An arginine on a strand of the tail terminator from Bacillales stands out in this binding site, where aspartates from an antibody's heavy chain gather around its positive charge. Tyrosines lie nearby, and the light chain meets a neighbouring loop. The structures and binding outcomes described here all come from computation, and none has been measured.

The target sequence is: MSGKEFIAYLTSLNFNVFPDANHLPDVDESQLPALFVFNTGGYSSDPDLPIQYPSFQVVVKGKSHKLNPLEMEKTEALAKKLINSLDQKTNYRIGGNTIYYSRAQQSNPIPIGLDIHDRPTFSTNFNFKLQPNVRGAI

The starting antibody Fv, the first lead, is: VH: EVQLQESGPSLVKPSQTLSLTCSVTGDSVTRDLWNWIRKFPGNKLEYMGYINGRGETNYNPSLKSRISITRDTSKNQYYLQLNSVTTEDTATYYCARLDFLDPPSYWGQGTTLTVSS VL: DVLMTQTPLSLPVSLGDQASISCRSSQSLADSNGGSELEWYLQKPGQSPKLLIYKGSNRASGVPDRFSGSGSGTDFTLKISRVEAEDLGVYYCFQSLGPLRTFGAGTKLELK

Structure prediction before any mutation:
Amino acid sequence: MSGKEFIAYLTSLNFNVFPDANHLPDVDESQLPALFVFNTGGYSSDPDLPIQYPSFQVVVKGKSHKLNPLEMEKTEALAKKLINSLDQKTNYRIGGNTIYYSRAQQSNPIPIGLDIHDRPTFSTNFNFKLQPNVRGAI
Amino acid sequence: EVQLQESGPSLVKPSQTLSLTCSVTGDSVTRDLWNWIRKFPGNKLEYMGYINGRGETNYNPSLKSRISITRDTSKNQYYLQLNSVTTEDTATYYCARLDFLDPPSYWGQGTTLTVSS
Amino acid sequence: DVLMTQTPLSLPVSLGDQASISCRSSQSLADSNGGSELEWYLQKPGQSPKLLIYKGSNRASGVPDRFSGSGSGTDFTLKISRVEAEDLGVYYCFQSLGPLRTFGAGTKLELK
Repeated sequence: MSGKEFIAYLTSLNFNVFPDANHLPDVDESQLPALFVFNTGGYSSDPDLPIQYPSFQVVVKGKSHKLNPLEMEKTEALAKKLINSLDQKTNYRIGGNTIYYSRAQQSNPIPIGLDIHDRPTFSTNFNFKLQPNVRGAI
Repeated sequence: EVQLQESGPSLVKPSQTLSLTCSVTGDSVTRDLWNWIRKFPGNKLEYMGYINGRGETNYNPSLKSRISITRDTSKNQYYLQLNSVTTEDTATYYCARLDFLDPPSYWGQGTTLTVSS
Repeated sequence: DVLMTQTPLSLPVSLGDQASISCRSSQSLADSNGGSELEWYLQKPGQSPKLLIYKGSNRASGVPDRFSGSGSGTDFTLKISRVEAEDLGVYYCFQSLGPLRTFGAGTKLELK
């Protein structure tokens, strides 16, 4: 499962997701809150394996806490909503992949702190069990 | 420690609905996978299906027209229904926590159910 | 559907013998972590099935080292280096590739 496929899936769930994987750009405040997807491993170099266990980090960034102190709480709530959307979900599709199981590594978002613009930032982490390219072409 | 206990009738008549309860202690049915398995006379095991921590189900295709797995999170229980039973459904029924990722597996003691007129 | 073919169906032994049970799947069970989506269970008389081996070769907690799982792809073997009386019962291979899981037919390990 590519970062692009995962981004598209999260977008289909009505999350605001930055379109490029593995990048945390300094975006405008108007683009926040937003999700930033990172591949964190679990791919084999052999694409013919019937089962893969990829992992992803999704960084959740909110608007500046300096302008509105509620932005910390709102950003954390968004990260929790993301966890609840994926945690323990079974037998669904992301792109060309059949997802047998997805699990959040933590039940609550991990606070990273504030960025250089006083924007609250949270880490979420997910493990997948999946079969790539399963008959989904038809 | 996770413990599972099956309960329900030991005898059901043909064409009726088999209904079993699994009572879970030491873990919550809102997490992981909660499974039903049966053992036929002659020691053949058949995987019947699961309900996950979100309440989503997946069933063995051979049973999908007859099977239903449900749960009650307030009682920490999950249930098996099998409609239109025949004598071929006579088996020992197990509830089990069989996760995709982690050992150990946990099984109930099993309950023997006979389908007979 | 993933078909699991287990051989032999009955395995008479003497205590202290080496025992070997074969399991074949209709499709590959290989995973990206170098393991296989295959488990071995033992069911002793009057008991529930107990996990022996997971991911093809890993012993579950409390399982003696006389049990070993090997194989990959579609061909798998459970070996018992020295059979003890407590090892008697029915052995099952079990594939956990996807949401539909299947058992082998079982191998009854019994005294000659």

Residues are numbered sequentially along each chain, not by an antibody numbering scheme. Each trial mutates the current lead and is compared with it.

Trial 1. Could heavy-chain D32Q with light-chain K55Y give the binder a tighter predicted hold on the target?

Result: No, a far looser one. In the lead, heavy-chain Asp32 in CDR-H1 forms a salt bridge with target Arg103, while light-chain Lys55 in CDR-L2 hydrogen-bonds to target Tyr53. Glutamine lacks the charge for that bridge, and tyrosine adds bulk. Either could matter, but the variant cannot be placed reliably on the target, so the cause stays open.

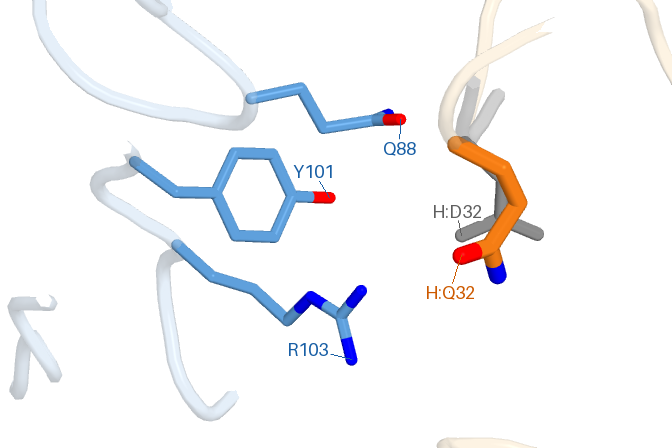
Heavy-chain D32Q overlaid on the lead's pose near target Gln88, Tyr101 and Arg103, with the old side chain gray, the new one orange and target residues blue. Each close-up shows one of several predicted models, with close polar atoms joined by dashes; the text counts only contacts that most of the models share.

Trial 2. How does light-chain D31E/K55I alter the modelled interaction?

Result: It is greatly diminished. Light-chain Asp31 in CDR-L1 rests against target Ile51 and Tyr53, and glutamate lengthens it. Isoleucine at light-chain 55 removes a like charge near target Lys129 but cannot hydrogen-bond to Tyr53. No dependable binding mode emerges. Both trials that replace Lys55 fare badly, though neither tests it alone.

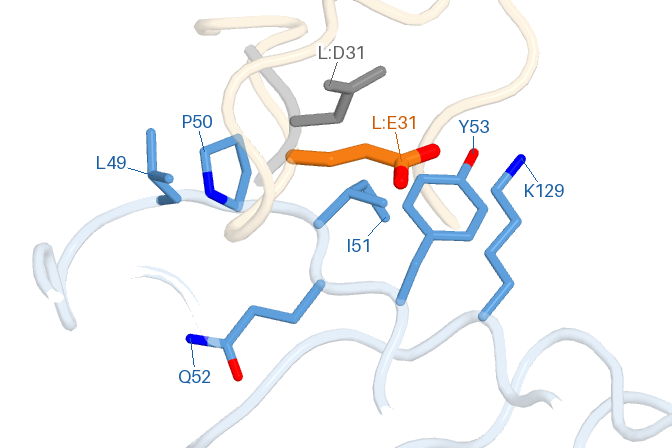
Light-chain D31E overlaid on the lead's pose beside target Ile51, Tyr53 and Lys129.

Trial 3. Is heavy-chain G53L/R54K expected to be affinity-enhancing or affinity-reducing?

Result: Expected to be strongly reducing. In CDR-H2, Gly53 only grazes target Gln88, while Arg54 hydrogen-bonds to the backbone of target Asn84 and Asp87. Lysine keeps the charge without arginine's broad array of donors, and leucine needs room that glycine does not. The variant's pose is too uncertain to tell which matters.

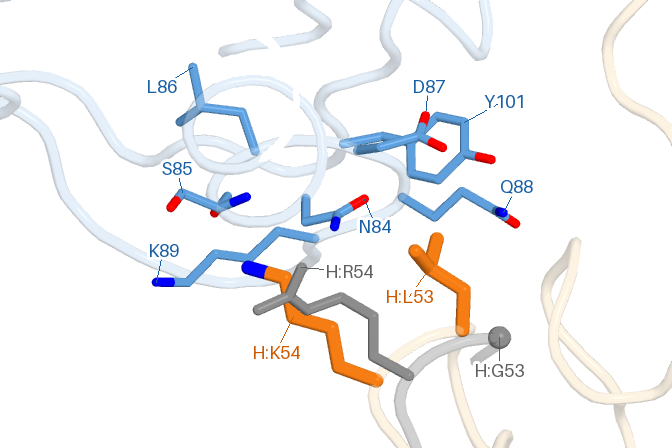
Heavy-chain G53L/R54K overlaid on the lead's pose near target Asn84, Asp87, Gln88 and Lys89.

Trial 4. Relative to the current lead, is heavy-chain Y50L with light-chain S32E predicted to bind more tightly or more loosely?

Result: More loosely. Heavy-chain Tyr50 in CDR-H2 lies against target Thr90 and hydrogen-bonds to it, whereas leucine makes no lasting contact. Light-chain Glu32 in CDR-L1 keeps serine's bonds to the backbone of target Ile51 and Tyr53 but leaves Ser44. New contacts elsewhere, including heavy-chain Asn58 with Thr90, do not compensate. Losing the tyrosine is a plausible cause, but the mutations are not separated.

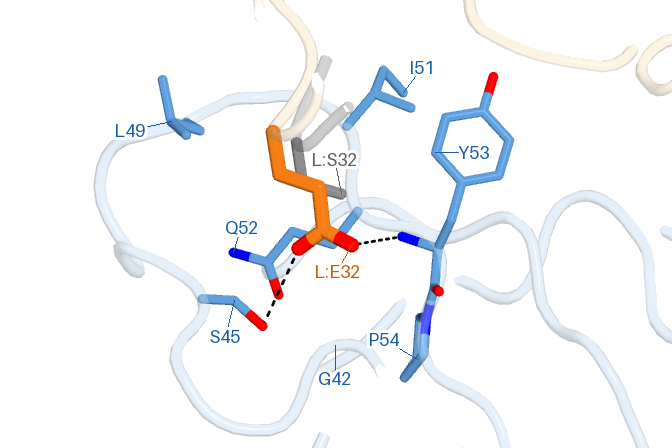
Light-chain S32E among target Ile51, Gln52 and Tyr53.

Trial 5. Briefly: heavy-chain L101F and predicted binding?

Result: Improves it. Leucine at this CDR-H3 position touches target Tyr53 and Tyr101. Phenylalanine keeps both and also reaches target Arg103, Asn127, Phe128 and Lys129. The broad, flat ring probably covers this surface of aromatic and long side chains more fully. The variant becomes the current lead.

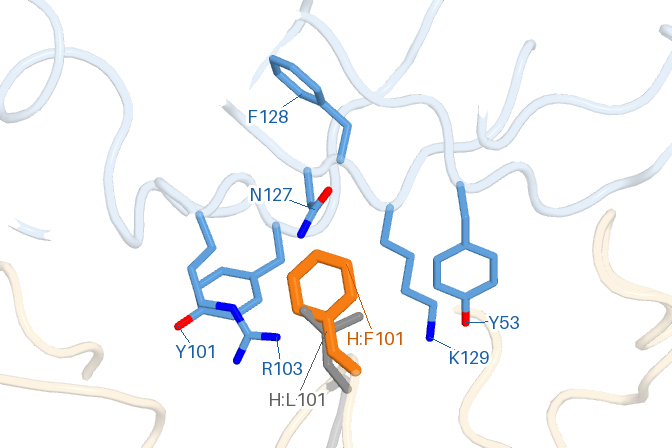
Heavy-chain L101F with target Tyr53, Tyr101, Arg103, Asn127, Phe128 and Lys129.

Trial 6. Would light-chain S32R hurt the binder's modelled grip on the target?

Result: Yes, it would weaken it. Arginine adds contacts with target Tyr43 and Leu49 and keeps the main-chain bond to Ile51, but loses serine's hydrogen bond to the Tyr53 backbone. Glutamate kept that bond in trial 4 and its variant also fell behind, so a small side chain may simply fit this loop best.

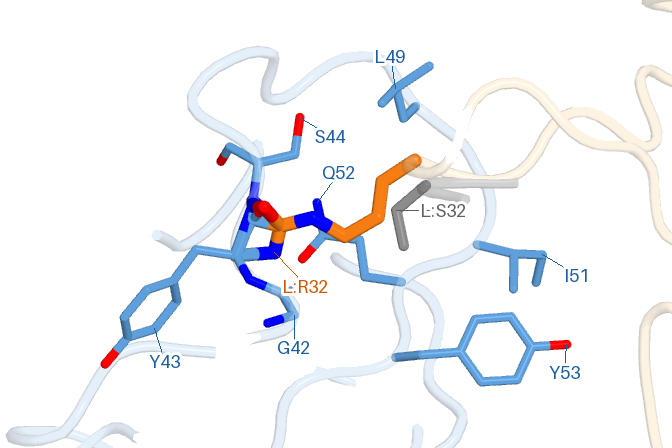
Light-chain S32R with target Tyr43, Ser44, Leu49, Ile51 and Tyr53.

Trial 7. Could heavy-chain R31V with light-chain G98E tighten the predicted hold?

Result: No, it becomes far looser. Heavy-chain Arg31 in CDR-H1 just brushes target Gln88, as light-chain Gly98 in CDR-L3 does target Tyr100. Such faint contacts do not explain why the variant finds no trustworthy pose. Glycine may allow a loop shape that glutamate resists, but that is conjecture.

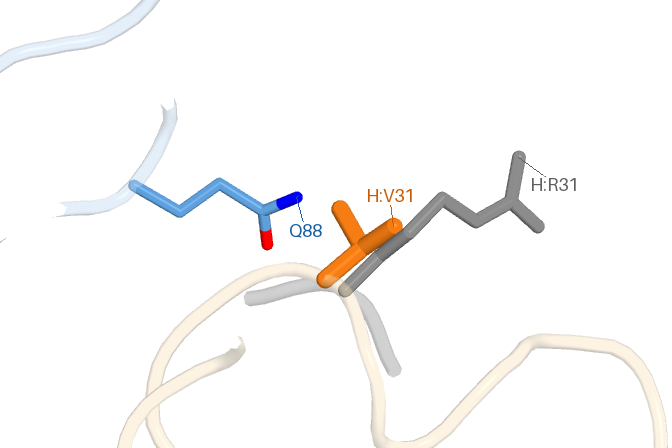
Heavy-chain R31V overlaid on the lead's pose beside target Gln88.

Trial 8. What does heavy-chain R54P do to the computed interaction?

Result: It is diminished. Arginine hydrogen-bonds to the backbone of target Asn84 and Asp87, at a helix end, and lies along Gln88 and Lys89. Proline retains only the Gln88 contact. Together with the lysine variant in trial 3, this suggests that arginine's reach and its way of donating hydrogen bonds suit these backbone carbonyls.

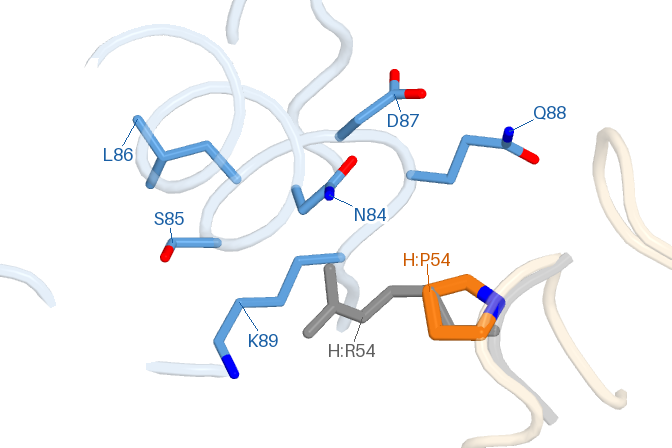
Heavy-chain R54P near target Asn84, Asp87, Gln88 and Lys89.

Trial 9. Is light-chain N33K expected to enhance or reduce affinity?

Result: Expected to do neither. Asparagine and lysine at this CDR-L1 position both rest against target Tyr53, and the new charge gains no partner. The position appears tolerant, and the lead keeps asparagine.

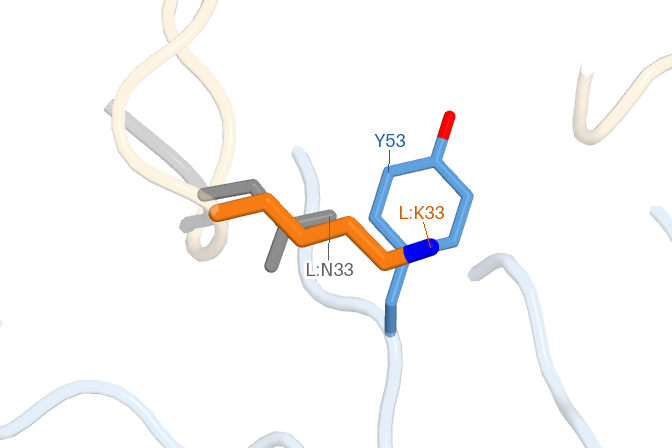
Light-chain N33K beside target Tyr53.

Trial 10. Is heavy-chain D102Y with light-chain L100D a tighter or a looser predicted binder than the current lead?

Result: Looser. Heavy-chain Asp102 in CDR-H3 forms a salt bridge with target Arg103, and tyrosine can only lean against that arginine. Heavy-chain Asn52 and Glu56 gain contacts with target Thr90, without making up the difference. Light-chain 100 has no persistent target contact in either form, so the lost charge pair is the likelier cause, though an indirect effect of L100D remains possible.

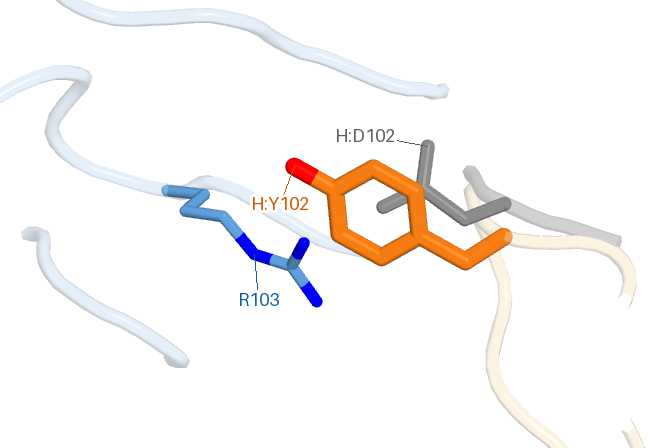
Heavy-chain D102Y beside target Arg103.

Trial 11. Briefly: light-chain D31S and computed binding?

Result: Essentially no effect. Serine sits against target Ile51 and Tyr53 as aspartate does, while light-chain Leu97 loses touch with target Pro50. The negative charge seems dispensable beside these uncharged residues. The current lead stays as it is.

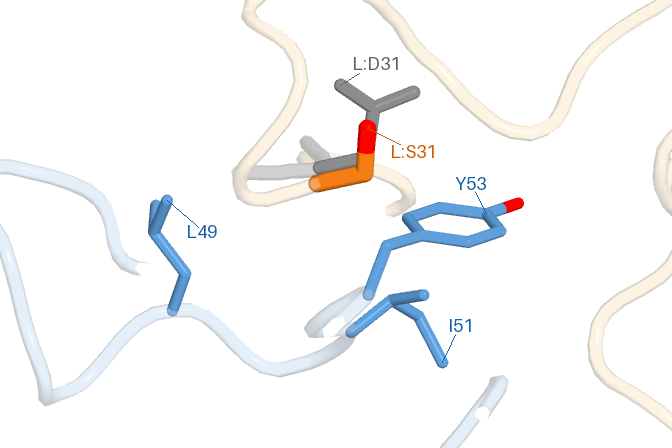
Light-chain D31S with target Leu49, Ile51 and Tyr53.

Trial 12. Would heavy-chain G53S hurt the predicted grip?

Result: Yes, it would weaken it. Serine turns glycine's faint contact with target Gln88 into packing and a hydrogen bond, and heavy-chain Asn52 and Glu56 gain contacts with target Thr90. However, heavy-chain Arg54 now sits close to the like charge of target Lys89. With leucine also part of a poor variant in trial 3, one inference is that a side chain here disturbs CDR-H2.

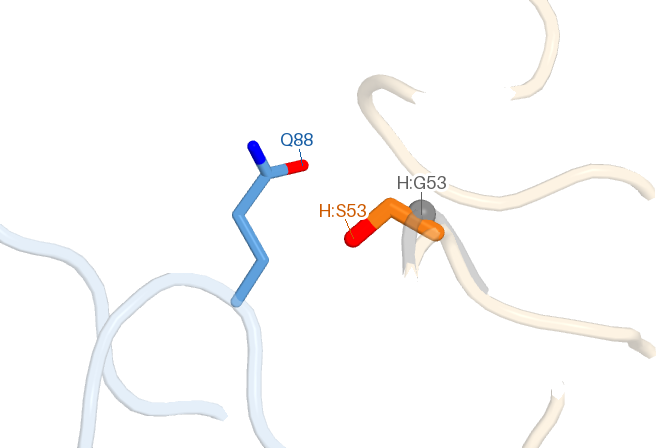
Heavy-chain G53S beside target Gln88.

Trial 13. Could heavy-chain S105E with light-chain D31S give a tighter modelled hold?

Result: Yes, a tighter hold. Light-chain Ser31 again preserves the contacts with target Ile51 and Tyr53. Since D31S alone was neutral, the gain points to S105E or to the combination. Yet neither serine nor glutamate at this CDR-H3 position stays in contact with the target, and the only addition is heavy-chain Asn52 settling against target Thr90, so the contacts leave the gain largely unexplained. Both mutations enter the current lead.

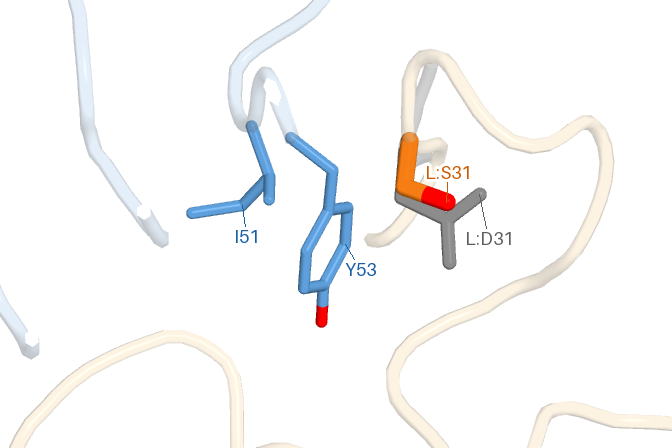
Light-chain D31S against target Ile51 and Tyr53.

Trial 14. How does heavy-chain N52S with light-chain P99L alter the predicted interaction?

Result: It is enhanced. In CDR-H2, serine keeps asparagine's hydrogen bond to the target Gln88 backbone but gives up Thr90. Heavy-chain Glu56 now hydrogen-bonds to Thr90 and lies against target Lys89. In CDR-L3, leucine retains proline's contact with target Tyr100 and extends to Asn91. Heavy-chain Leu33 also meets target Tyr101, while heavy-chain Phe101 leaves Lys129. The smaller serine may make room for Glu56, and leucine may cover more surface, but neither can be credited alone. Both are carried forward.

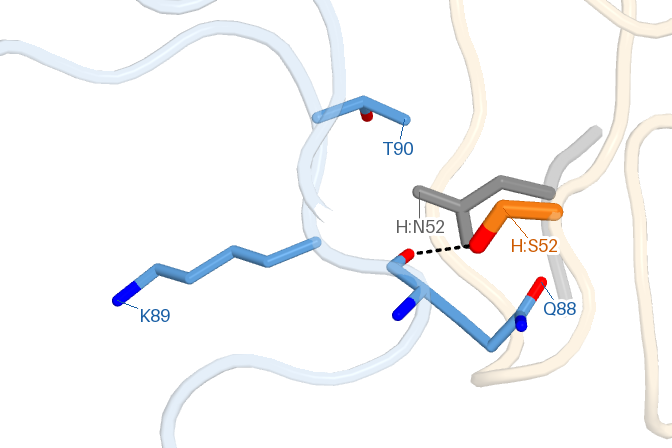
Heavy-chain N52S near target Gln88, Lys89 and Thr90.

Trial 15. Is heavy-chain F101R expected to be affinity-enhancing or affinity-reducing?

Result: Expected to be strongly reducing. The ring's contacts with target Tyr53, Tyr101, Asn127 and Phe128 vanish, and the new arginine brings a positive charge up against target Arg103. Heavy-chain Asp102 loses its salt bridge to Arg103, and heavy-chain Leu33 loses Tyr101. Phenylalanine outperforms both leucine and arginine, suggesting a need for a broad, uncharged side chain.

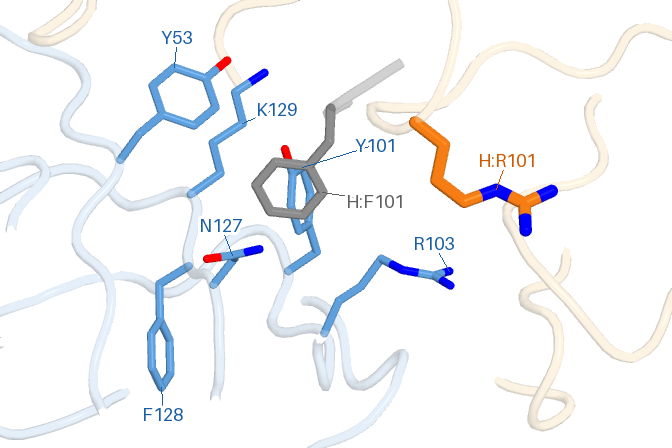
Heavy-chain F101R with target Tyr53, Tyr101, Arg103, Asn127 and Phe128.

Trial 16. Relative to the current lead, is light-chain L29H predicted to be tighter or looser?

Result: Far looser. Leucine and histidine at this CDR-L1 position both merely skim target Pro50. The losses lie elsewhere: light-chain Ala30 no longer bonds to the target Ile51 backbone, light-chain Ser31 leaves Ile51, and heavy-chain Asp102 loses its salt bridge with target Arg103. Leucine probably supports the loop from within, a job the more polar histidine does poorly.

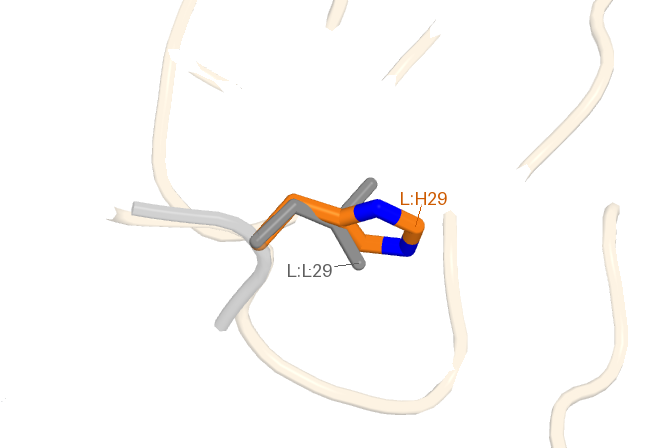
Close-up of light-chain L29H, with no target residue near enough to be drawn.

The best design overall is the lead from trial 14, carrying heavy-chain N52S/L101F/S105E and light-chain D31S/P99L. It is predicted to bind far better than the starting antibody, with a confidently modelled interface.

Its sequence is: VH: EVQLQESGPSLVKPSQTLSLTCSVTGDSVTRDLWNWIRKFPGNKLEYMGYISGRGETNYNPSLKSRISITRDTSKNQYYLQLNSVTTEDTATYYCARLDFFDPPEYWGQGTTLTVSS VL: DVLMTQTPLSLPVSLGDQASISCRSSQSLASSNGGSELEWYLQKPGQSPKLLIYKGSNRASGVPDRFSGSGSGTDFTLKISRVEAEDLGVYYCFQSLGLLRTFGAGTKLELK

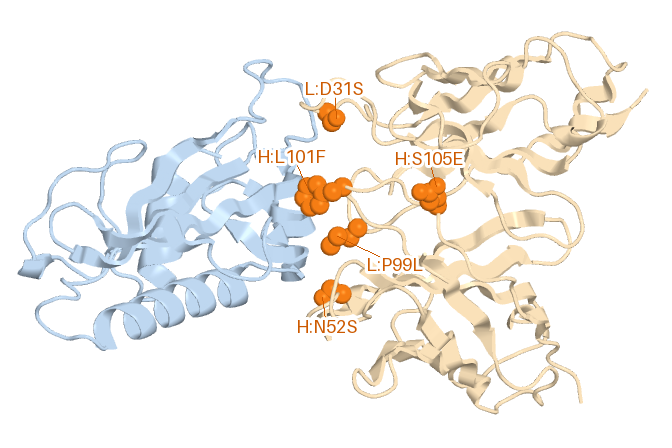
The whole final complex, with the target pale blue, the binder pale orange and side chains that differ from the start shown as orange spheres.

On this target, the predictions favor acidic partners for Arg103, supplied by heavy-chain Asp32, Asp99 and Asp102. Beside them, they favor an aromatic ring at heavy-chain 101, spread over target Tyr53, Tyr101 and Phe128.

Along the target stretch from Asn84 to Thr90, they favor hydrogen bonding: arginine at heavy-chain 54 for the exposed backbone, with Tyr50 and Glu56 of the heavy chain at Thr90. Heavy-chain Ser52 and light-chain Leu99, the latter against target Asn91 and Tyr100, are favored as a pair. At the target loop around Ile51 and Tyr53, a small serine at light-chain 32 fares best, while light-chain Glu37 pairs with target Lys129. Light-chain 31 accepts aspartate or serine, and 33 asparagine or lysine.

The predictions argue against positive charge next to target Arg103, long side chains at light-chain 32, and replacing residues that seem to shape the loops, such as heavy-chain Gly53 and light-chain Leu29. Light-chain Lys55 and Gly98 and heavy-chain Arg31 also look safer left alone, though they were changed only alongside other mutations.